Substitutions in an antibody Fv against a DUF4290 domain-containing protein

The target is a DUF4290 domain-containing protein: MSYDRDILDRKVGRNAQLFAQAIARLDTARARFPYLRILVCLIEKAHPEWTRPEPRPRRVARLAEKMSGGALCPEEVAAVAQARDDERSPRSNGQKVKR

The starting Fv, with its heavy chain (HC) and light chain (LC) each numbered sequentially: VH: QVQLQQSDAELVKPGASVKISCKASGYTFTNYQMHWAKQKPEQGLEWIGYIRPSDGTTKYNEKFKGKATLTADKSSSTAYMQLNSLTSEDSAVYFCKRGHHDHWGQGTTLTVSS VL: DIQMTQSPASLSVSVGETVTITCRASENILYMLAWYQQKQGKSPQLLVYAANILDDGVPSRFSGSGSGTQYSLKINSLQSEDFGSYYCQHLFSLPETFGGGTRLEIK

Structure prediction before any mutation:
């Protein structure tokens, strides 16, 4: 049984799925990090119903893994999501989009 | 079930070469990097390098460039590490490990003796 | 290259005690750190990945923590099967350097 080449998550779309596959070809977590930050952002915006701090990082990580055909490590994606959350400043988020 | 099965222990003479195998099963071999590590008795672990089986890309710890050569055979889901110009300093246990970290091979002991 | 400084190198403790092992990276590794347990004559086994996520089947008495350059593995209520060697490894860039290891011995 071959892996499905169709869109795995229609809210995120085919371009994000292709992006996940391209990220997975980069050699190191350092190289993947800026692009995984973008991918995590795209997935979170496509799934605004995933609002709770748990289990959202795991859901995002699981979807990213599936979109890459298993090539992205869900644990790495979760670490990227954590690092992204740590970067956000509560006091300096004045123009942050509410969703 | 993910499994990494390594080739048997080797006893070789200085100056020879050896090729250690790591046969993967239970997952899509081409989706994951295959890493290699060295552990000398009573010493720590050293990262040797990895291969990406999908396209053959390799990266090496500078310490092991020229010593180790990594290859992969997609048709047999097997990764290989060749060690050249062996000396007693190459006597160690060598491990393969999948790039997403949760699976190690059982180790291959290499003994280089005169 | 990112250097990993692991401490202590060895530790003698009794069953039931709490143990903390630390790894310091020479630069920010953004949670890209794994912890392994290695029993004598065996291959390493993953305990914790991404600094703080337990691998499946790992007892909850193990926990990982830290960020940036400073990371820790904690073992609560030590059991007899927990004795052995422990290693951290950063997974952020090449080379993927290991810490020097910690030998955990029964007192």
């Amino acid at each position: 049984m071959s892996y499905d080449r169709d869109i795995l998550d229609r809210k995120v779309g085919r371009n994000a799925q292709l992006f996940a596959q391209a990220i997975a070809r980069l050699d190191t977590a350092r190289a993947r990090f800026p692009y995984l930050r973008i991918l995590v952002c795209l997935i979170e915006k496509a799934h605004p119903e995933w609002t709770r701090p748990e289990p959202r990082p795991r859901r995002v990580a699981r979807l990213a893994e599936k979109m890459s055909g298993g090539a992205l490590c869900p644990e790495e994606v979760a670490a990227v999501a954590q690092a992204r959350d740590d970067e956000r400043s509560p006091r300096s988020n004045g123009q942050k989009v509410k969703r | 079930q993910v499994q990494l099965q390594q080739s048997d222990a080797e006893l070789v003479k200085p100056g020879a070469s050896v090729k250690i195998s790591c046969k993967a099963s239970g997952y899509t071999f081409t989706n994951y990097q295959m890493h290699w590590a060295k552990q000398k008795p009573e010493q720590g672990l050293e990262w040797i390098g990895y291969i990406r089986p999908s396209d053959g890309t390799t990266k090496y710890n500078e310490k092991f460039k020229g010593k180790a050569t990594l290859t992969a055979d997609k048709s047999s889901s097997t990764a290989y590490m060749q060690l050249n110009s062996l000396t007693s300093e190459d006597s160690a246990v060598y491990f393969c490990k999948r790039g997403h970290h949760d699976h190690w091979g059982q180790g291959t002991t290499l003994t280089v003796s005169s | 290259d990112i250097q990993m400084t692991q401490s202590p190198a060895s530790l003698s403790v009794s069953v039931g005690e709490t143990v903390t092992i630390t790894c310091r990276a020479s630069e920010n590794i953004l949670y890209m750190l794994a912890w392994y347990q290695q029993k004598q004559g065996k291959s390493p086994q993953l305990l914790v990945y991404a600094a703080n996520i337990l691998d499946d089947g790992v007892p909850s008495r193990f926990s990982g923590s830290g960020s940036g350059t400073q990371y820790s593995l904690k073992i609560n209520s030590l059991q007899s099967e927990d004795f052995g060697s422990y290693y951290c490894q950063h997974l952020f860039s090449l080379p993927e350097t290991f810490g020097g290891g910690t030998r955990l011995e029964i007192k």

All structures and binding outcomes here are computational predictions, and none comes from an assay.

1. Here arginine in place of HC Tyr50 keeps predicted binding about steady. The tyrosine, in CDR-H2, hydrogen bonds to the backbone of target Asp27, whereas the arginine only grazes that residue and forms no salt bridge. Either the hydrogen bond is worth little, or a positive charge near the aspartate makes up for it. The starting design stays.

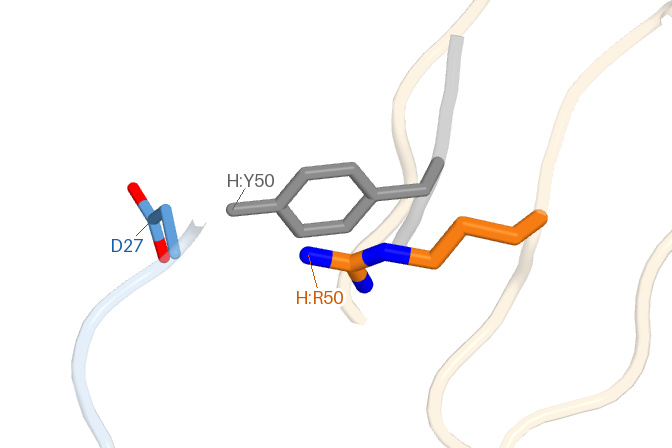
Arginine in place of HC Tyr50 near target Asp27, with the old side chain gray, the new one orange and target residues blue. These views use one predicted model apiece and draw its polar contacts as dashes; the text counts only contacts that most of the models share.

2. With glutamate in place of LC Tyr49 and arginine in place of LC Leu94, predicted binding seems far weaker than for the best design so far. Framework Tyr49 rests against target Glu75, and Leu94 in CDR-L3 against target Thr28. The candidate has no reliable pose, so its contacts are unknown. Repulsion between two glutamates is plausible, as is a poor fit for the long arginine, but the effects cannot be separated. Neither substitution is kept.

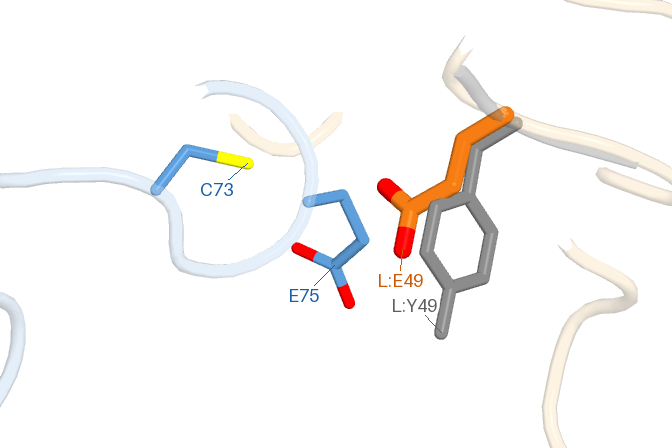
Glutamate in place of LC Tyr49, overlaid on the earlier design's pose, with target Cys73 and Glu75.

3. In the candidate with asparagine in place of LC Leu30, the modelled bond with the target is stronger than in the best design so far. Both side chains at this CDR-L1 position lie against target Phe33, but LC Phe92 now reaches that ring too. The smaller asparagine may let the two aromatic residues settle together. It is carried forward.

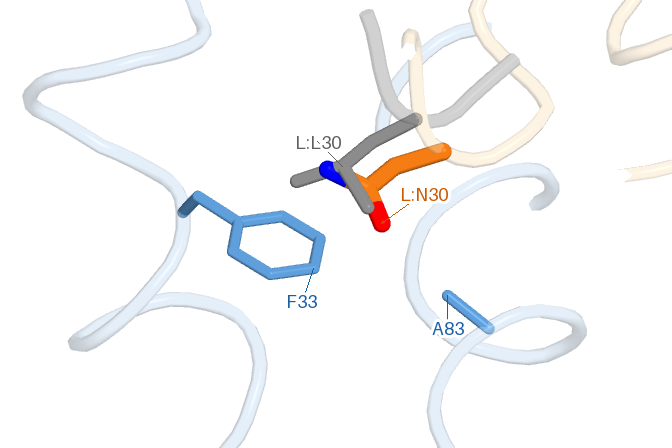
Asparagine in place of LC Leu30, with target Phe33 and Ala83.

4. Next comes tryptophan in place of HC Tyr32, and predicted binding worsens sharply. In the best design so far, this CDR-H1 tyrosine only brushes target Glu65 and Gly70. With tryptophan, the Fv cannot be placed confidently. Such light contacts do not explain the loss, though the larger ring may not fit beside the neighbouring loops. Tyrosine stays.

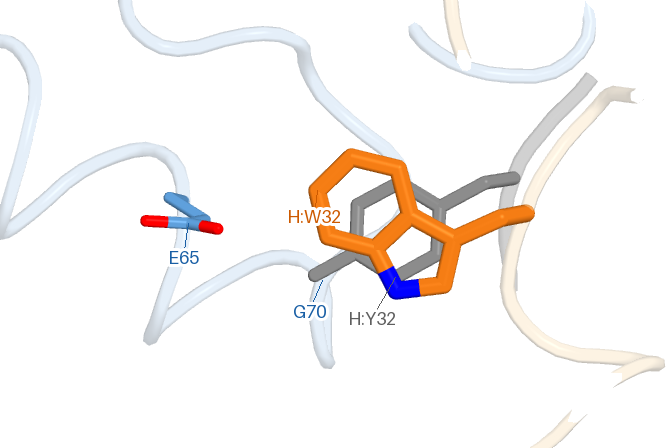
Tryptophan in place of HC Tyr32, overlaid on the earlier design's pose, with target Glu65 and Gly70.

5. When aspartates are introduced in place of HC Asn31 and HC Tyr50, computed binding declines steeply. The original residues hydrogen bond to the target backbone, HC Asn31 at Gly69 and HC Tyr50 at Asp27, and the candidate yields no dependable pose. Since arginine is tolerated at HC 50, a negative charge beside target Asp27 is a reasonable suspect, but the CDR-H1 substitution could matter as much. Both are dropped.

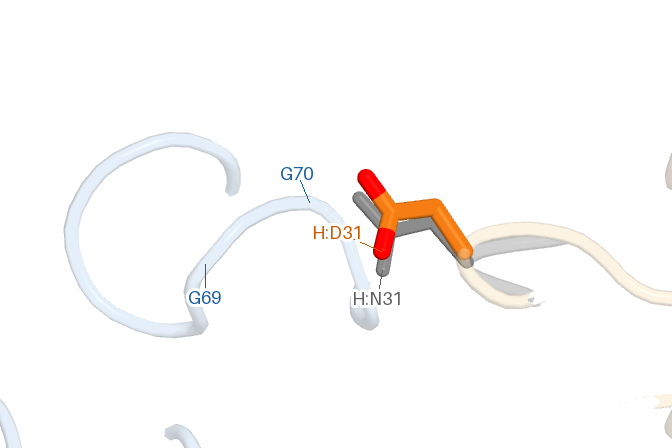
Aspartate in place of HC Asn31, overlaid on the earlier design's pose, with target Gly69 and Gly70.

6. Here tyrosine in place of HC Gly99 raises predicted binding. The glycine in CDR-H3 makes no lasting contact, while the tyrosine sits against target Cys73. Elsewhere, LC Ile53 gains a contact with target Arg58. The ring probably fills space that glycine leaves empty, and it may also make the short loop less flexible. This becomes the best design so far.

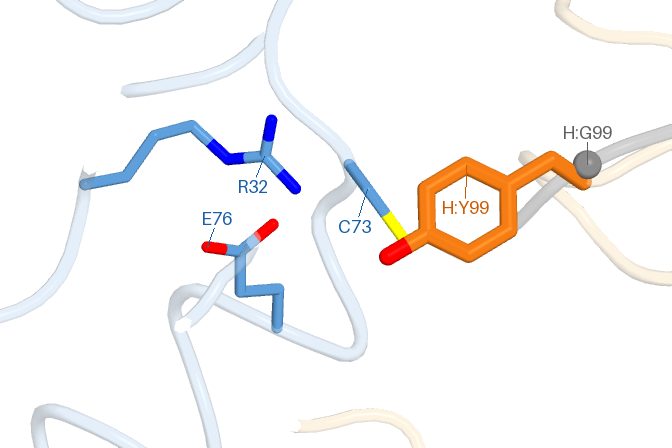
Tyrosine in place of HC Gly99, with target Arg32, Cys73 and Glu76.

7. Modelled binding strength with lysine in place of LC Tyr31 seems about level with the best design so far. The CDR-L1 tyrosine lies along a target helix at Ala79, Gln82, Ala83 and Asp86, hydrogen bonding to the last. Lysine covers the same residues and forms a salt bridge with that aspartate, while LC Ile53 picks up target Gln82. It looks like an even trade in this background, and tyrosine is retained.

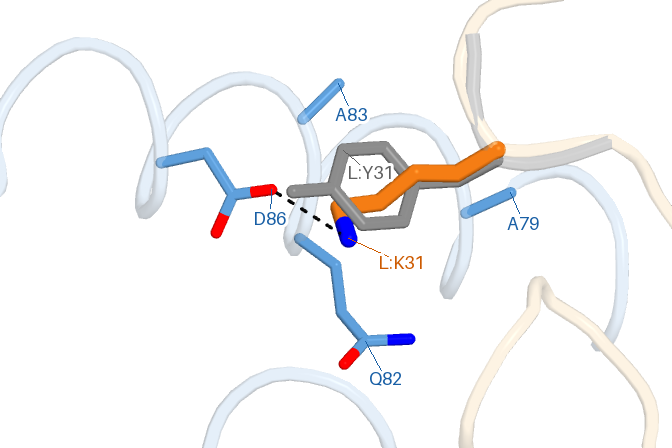
Lysine in place of LC Tyr31, with target Ala79, Gln82, Ala83 and Asp86.

8. In the candidate with aspartate in place of HC Ser54 and asparagine in place of LC Asp55, the predicted bond with the target is stronger than in the best design so far. The CDR-H2 serine has no stable contact, but the aspartate forms a salt bridge with target Arg25. Nearby, HC Arg52 gains hydrogen bonds to the backbone of target Ala24 and Leu26, although it also approaches the like charge of target Arg32. LC 55 stays off the target with either side chain. The contacts point to the HC substitution without isolating it, and both are carried forward.

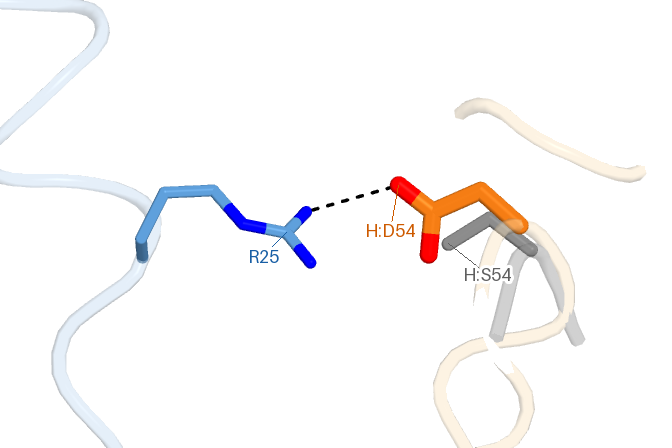
Aspartate in place of HC Ser54, with target Arg25.

9. The substitution here is phenylalanine in place of LC Met32, and computed binding worsens. The CDR-L1 methionine nestles among target Ala29, Phe33, Glu76 and Ala79. Phenylalanine keeps these and adds target Val80, but HC His101 loses its packing against target Glu65. A rigid ring may shift the Fv where a flexible methionine adapts, so methionine stays.

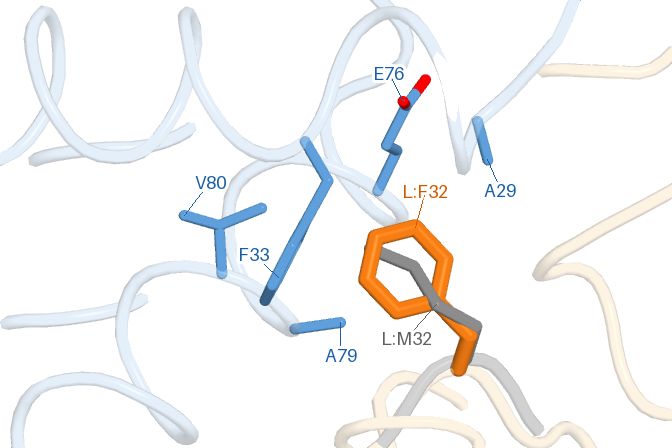
Phenylalanine in place of LC Met32, with target Ala29, Phe33, Glu76, Ala79 and Val80.

10. When lysine in place of LC Tyr31 is introduced again, now into the design from candidate 8, predicted binding declines. As before, lysine keeps the helix contacts and swaps the hydrogen bond to target Asp86 for a salt bridge. This time LC Ile53 gains no contact with target Gln82, but the lysine's own contacts do not explain the difference. A substitution that is neutral in one background can cost something in another, and this one is not kept.

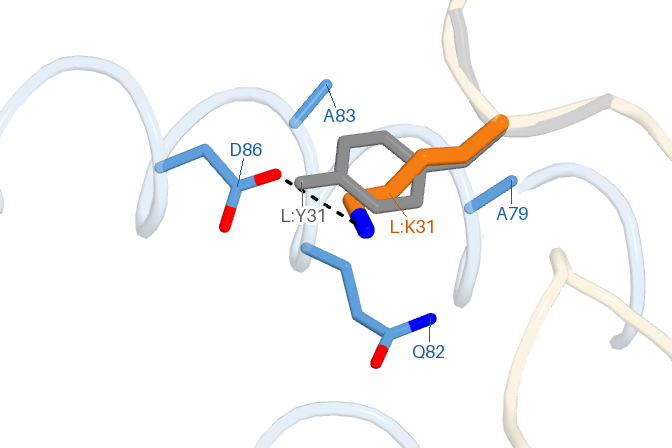
Lysine in place of LC Tyr31, beside target Ala79, Gln82, Ala83 and Asp86.

11. Here glutamine in place of HC Arg52 lowers predicted binding. The arginine sits close to the positive charges of target Arg25 and Arg32, yet it also leans on the former and hydrogen bonds to the backbone of target Ala24 and Leu26. The shorter glutamine makes no persistent contact. Those interactions apparently outweigh any repulsion, and arginine is retained.

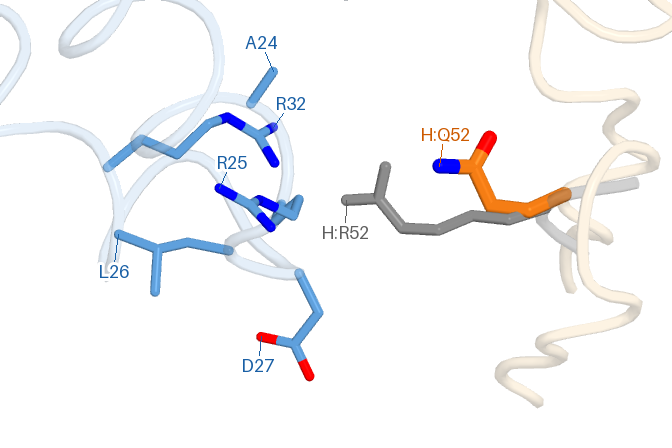
Glutamine in place of HC Arg52, with target Ala24, Arg25, Leu26, Asp27 and Arg32.

12. Computed binding strength with leucine in place of LC Tyr31 seems lower than for the best design so far. Leucine still touches target Ala79, Gln82 and Ala83 but loses Asp86 entirely, and LC Met32 slips off target Ala29. New contacts from HC His100 to target Leu72 and Pro74 do not make up the deficit. Tyrosine's reach and hydroxyl both seem useful, and it stays.

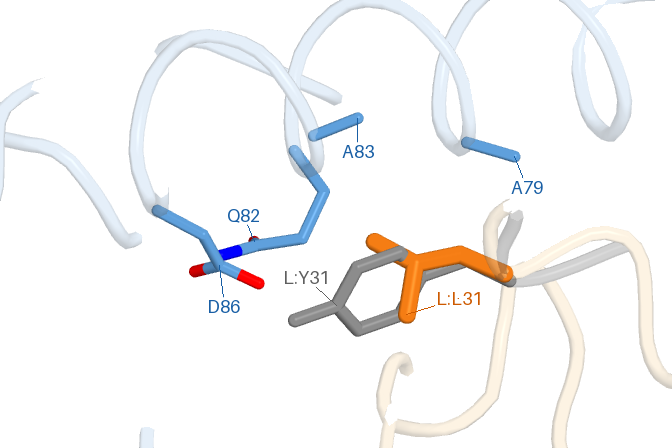
Leucine in place of LC Tyr31, with target Ala79, Gln82, Ala83 and Asp86.

13. In the candidate with lysine in place of LC Tyr31 and phenylalanine in place of LC Met32, the modelled bond with the target is far weaker than in the best design so far. Lysine forms its salt bridge with target Asp86 but no longer lies along the helix. Phenylalanine again adds target Val80, and HC His100 gains target Leu72. Each substitution is unfavourable alone in this background, and together the ring may push its neighbour off the surface. The pair is dropped.

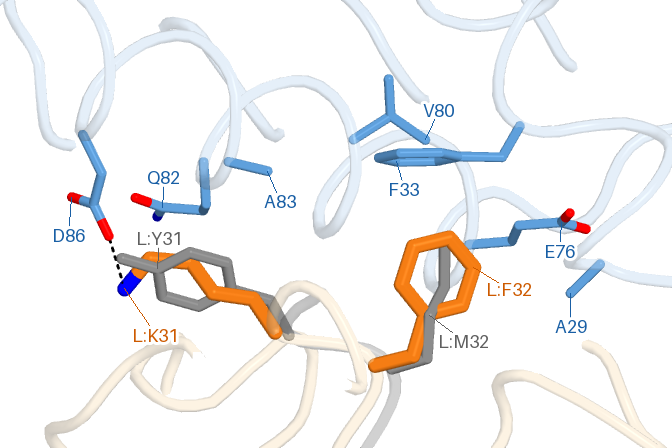
Lysine in place of LC Tyr31 and phenylalanine in place of LC Met32, with target Ala29, Phe33, Glu76, Val80, Gln82, Ala83 and Asp86.

14. For asparagine in place of LC Leu54, predicted binding roughly holds. This CDR-L2 leucine only skims target Arg58, and the asparagine has no regular contact, so there seems to be little to lose. The best design so far is unchanged.

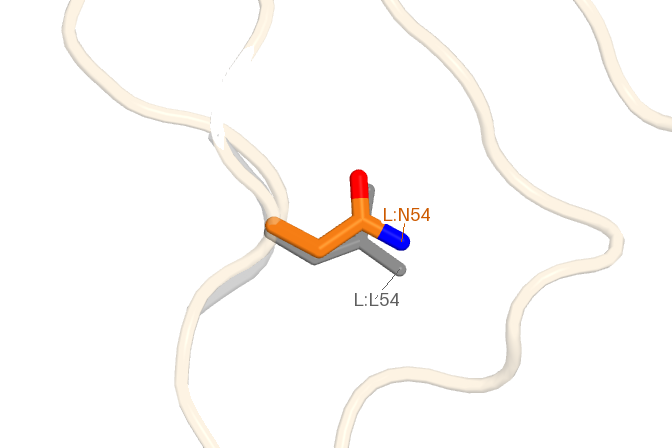
Asparagine in place of LC Leu54, with no target residue near enough to draw.

15. When isoleucine in place of HC Met34 and phenylalanine in place of LC Met32 are introduced together, expected binding declines. Neither side chain at HC 34, in CDR-H1, engages the target. Phenylalanine behaves as in candidate 9, reaching target Val80 while HC His101 loses its packing on target Glu65. The ring is therefore the likely cause, with no sign of rescue by isoleucine. Neither is kept.

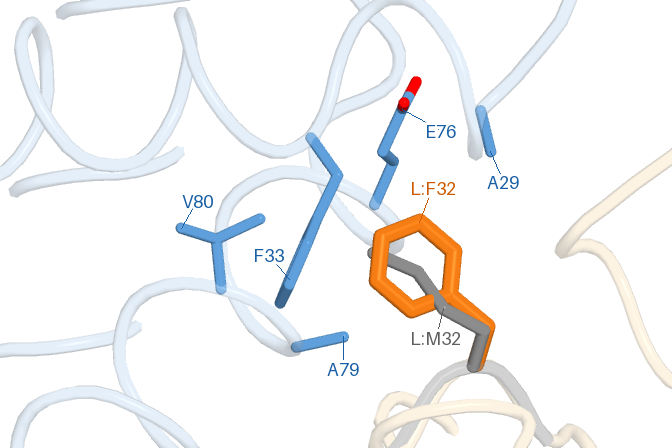
Phenylalanine in place of LC Met32, among target Ala29, Phe33, Glu76, Ala79 and Val80.

16. Here phenylalanines in place of HC Asp54 and LC Glu27 lower predicted binding. Both acids form salt bridges, HC Asp54 with target Arg25 and LC Glu27 with target Arg30. The LC ring still rests on its arginine, but the HC ring finds no steady partner. HC Arg52 also loses its hydrogen bonds to the backbone of target Ala24 and Leu26, while HC His100 gains target Pro74. Losing the charge pairs probably hurts, though the share of each is unknown. Both acids stay.

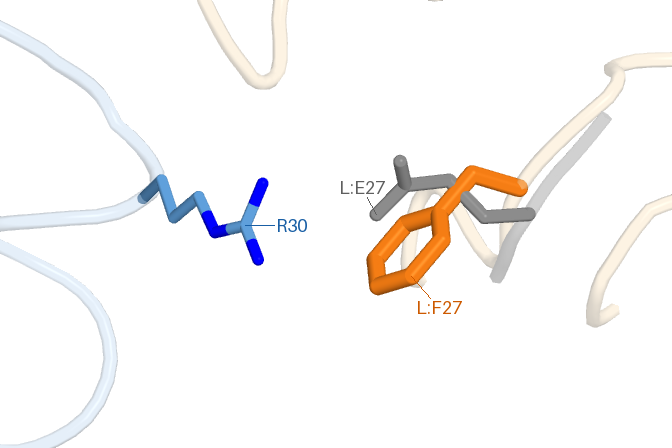
Phenylalanine in place of LC Glu27, with target Arg30.

The best design overall is candidate 8, which has a confidently modelled interface and is predicted to bind far better than the start. It carries asparagine in place of LC Leu30, tyrosine in place of HC Gly99, aspartate in place of HC Ser54 and asparagine in place of LC Asp55.

Its sequence is: VH: QVQLQQSDAELVKPGASVKISCKASGYTFTNYQMHWAKQKPEQGLEWIGYIRPDDGTTKYNEKFKGKATLTADKSSSTAYMQLNSLTSEDSAVYFCKRYHHDHWGQGTTLTVSS VL: DIQMTQSPASLSVSVGETVTITCRASENINYMLAWYQQKQGKSPQLLVYAANILNDGVPSRFSGSGSGTQYSLKINSLQSEDFGSYYCQHLFSLPETFGGGTRLEIK

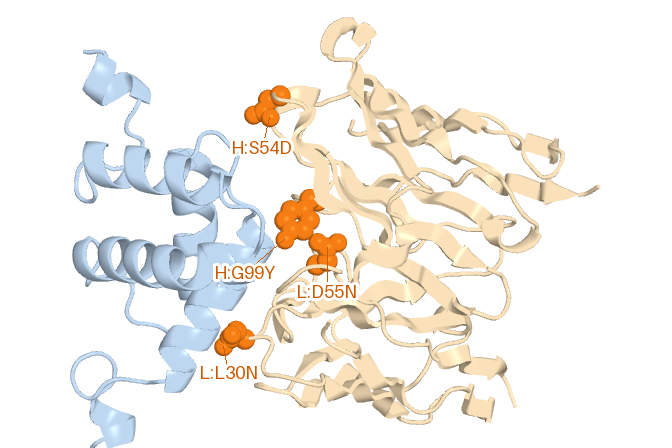
The whole final complex, with the target pale blue, the binder pale orange and the side chains that differ from the start as orange spheres.

Against this target, the predictions favour a light chain that fits closely along the helices: a small polar asparagine at LC 30 sharing target Phe33 with LC Phe92, a tyrosine at LC 31 that both packs and hydrogen bonds to target Asp86, and a flexible methionine at LC 32. In CDR-H3 they favour tyrosine over glycine at HC 99, against target Cys73. Next to it, HC His100 hydrogen bonds to the backbone of target Gly70 and Ala71, and HC His101 to target Glu65, though neither histidine is tested by substitution.

Around target residues 24 to 30, the favoured design matches charges: HC Asp54 and HC Asp55 with target Arg25, HC Lys59 with target Asp27, and LC Glu27 with target Arg30. Arginine at HC 52 is favoured despite its positive neighbours, apparently for its hydrogen bonds to the target backbone.

The predictions argue against tryptophan at HC 32, glutamine at HC 52, phenylalanine at LC 32, and leucine or lysine at LC 31 in the final background. Less certainly, because the evidence comes from paired substitutions, they also disfavour placing acids beside target Asp27 or Glu75 and trading the salt-bridging acids for aromatic rings.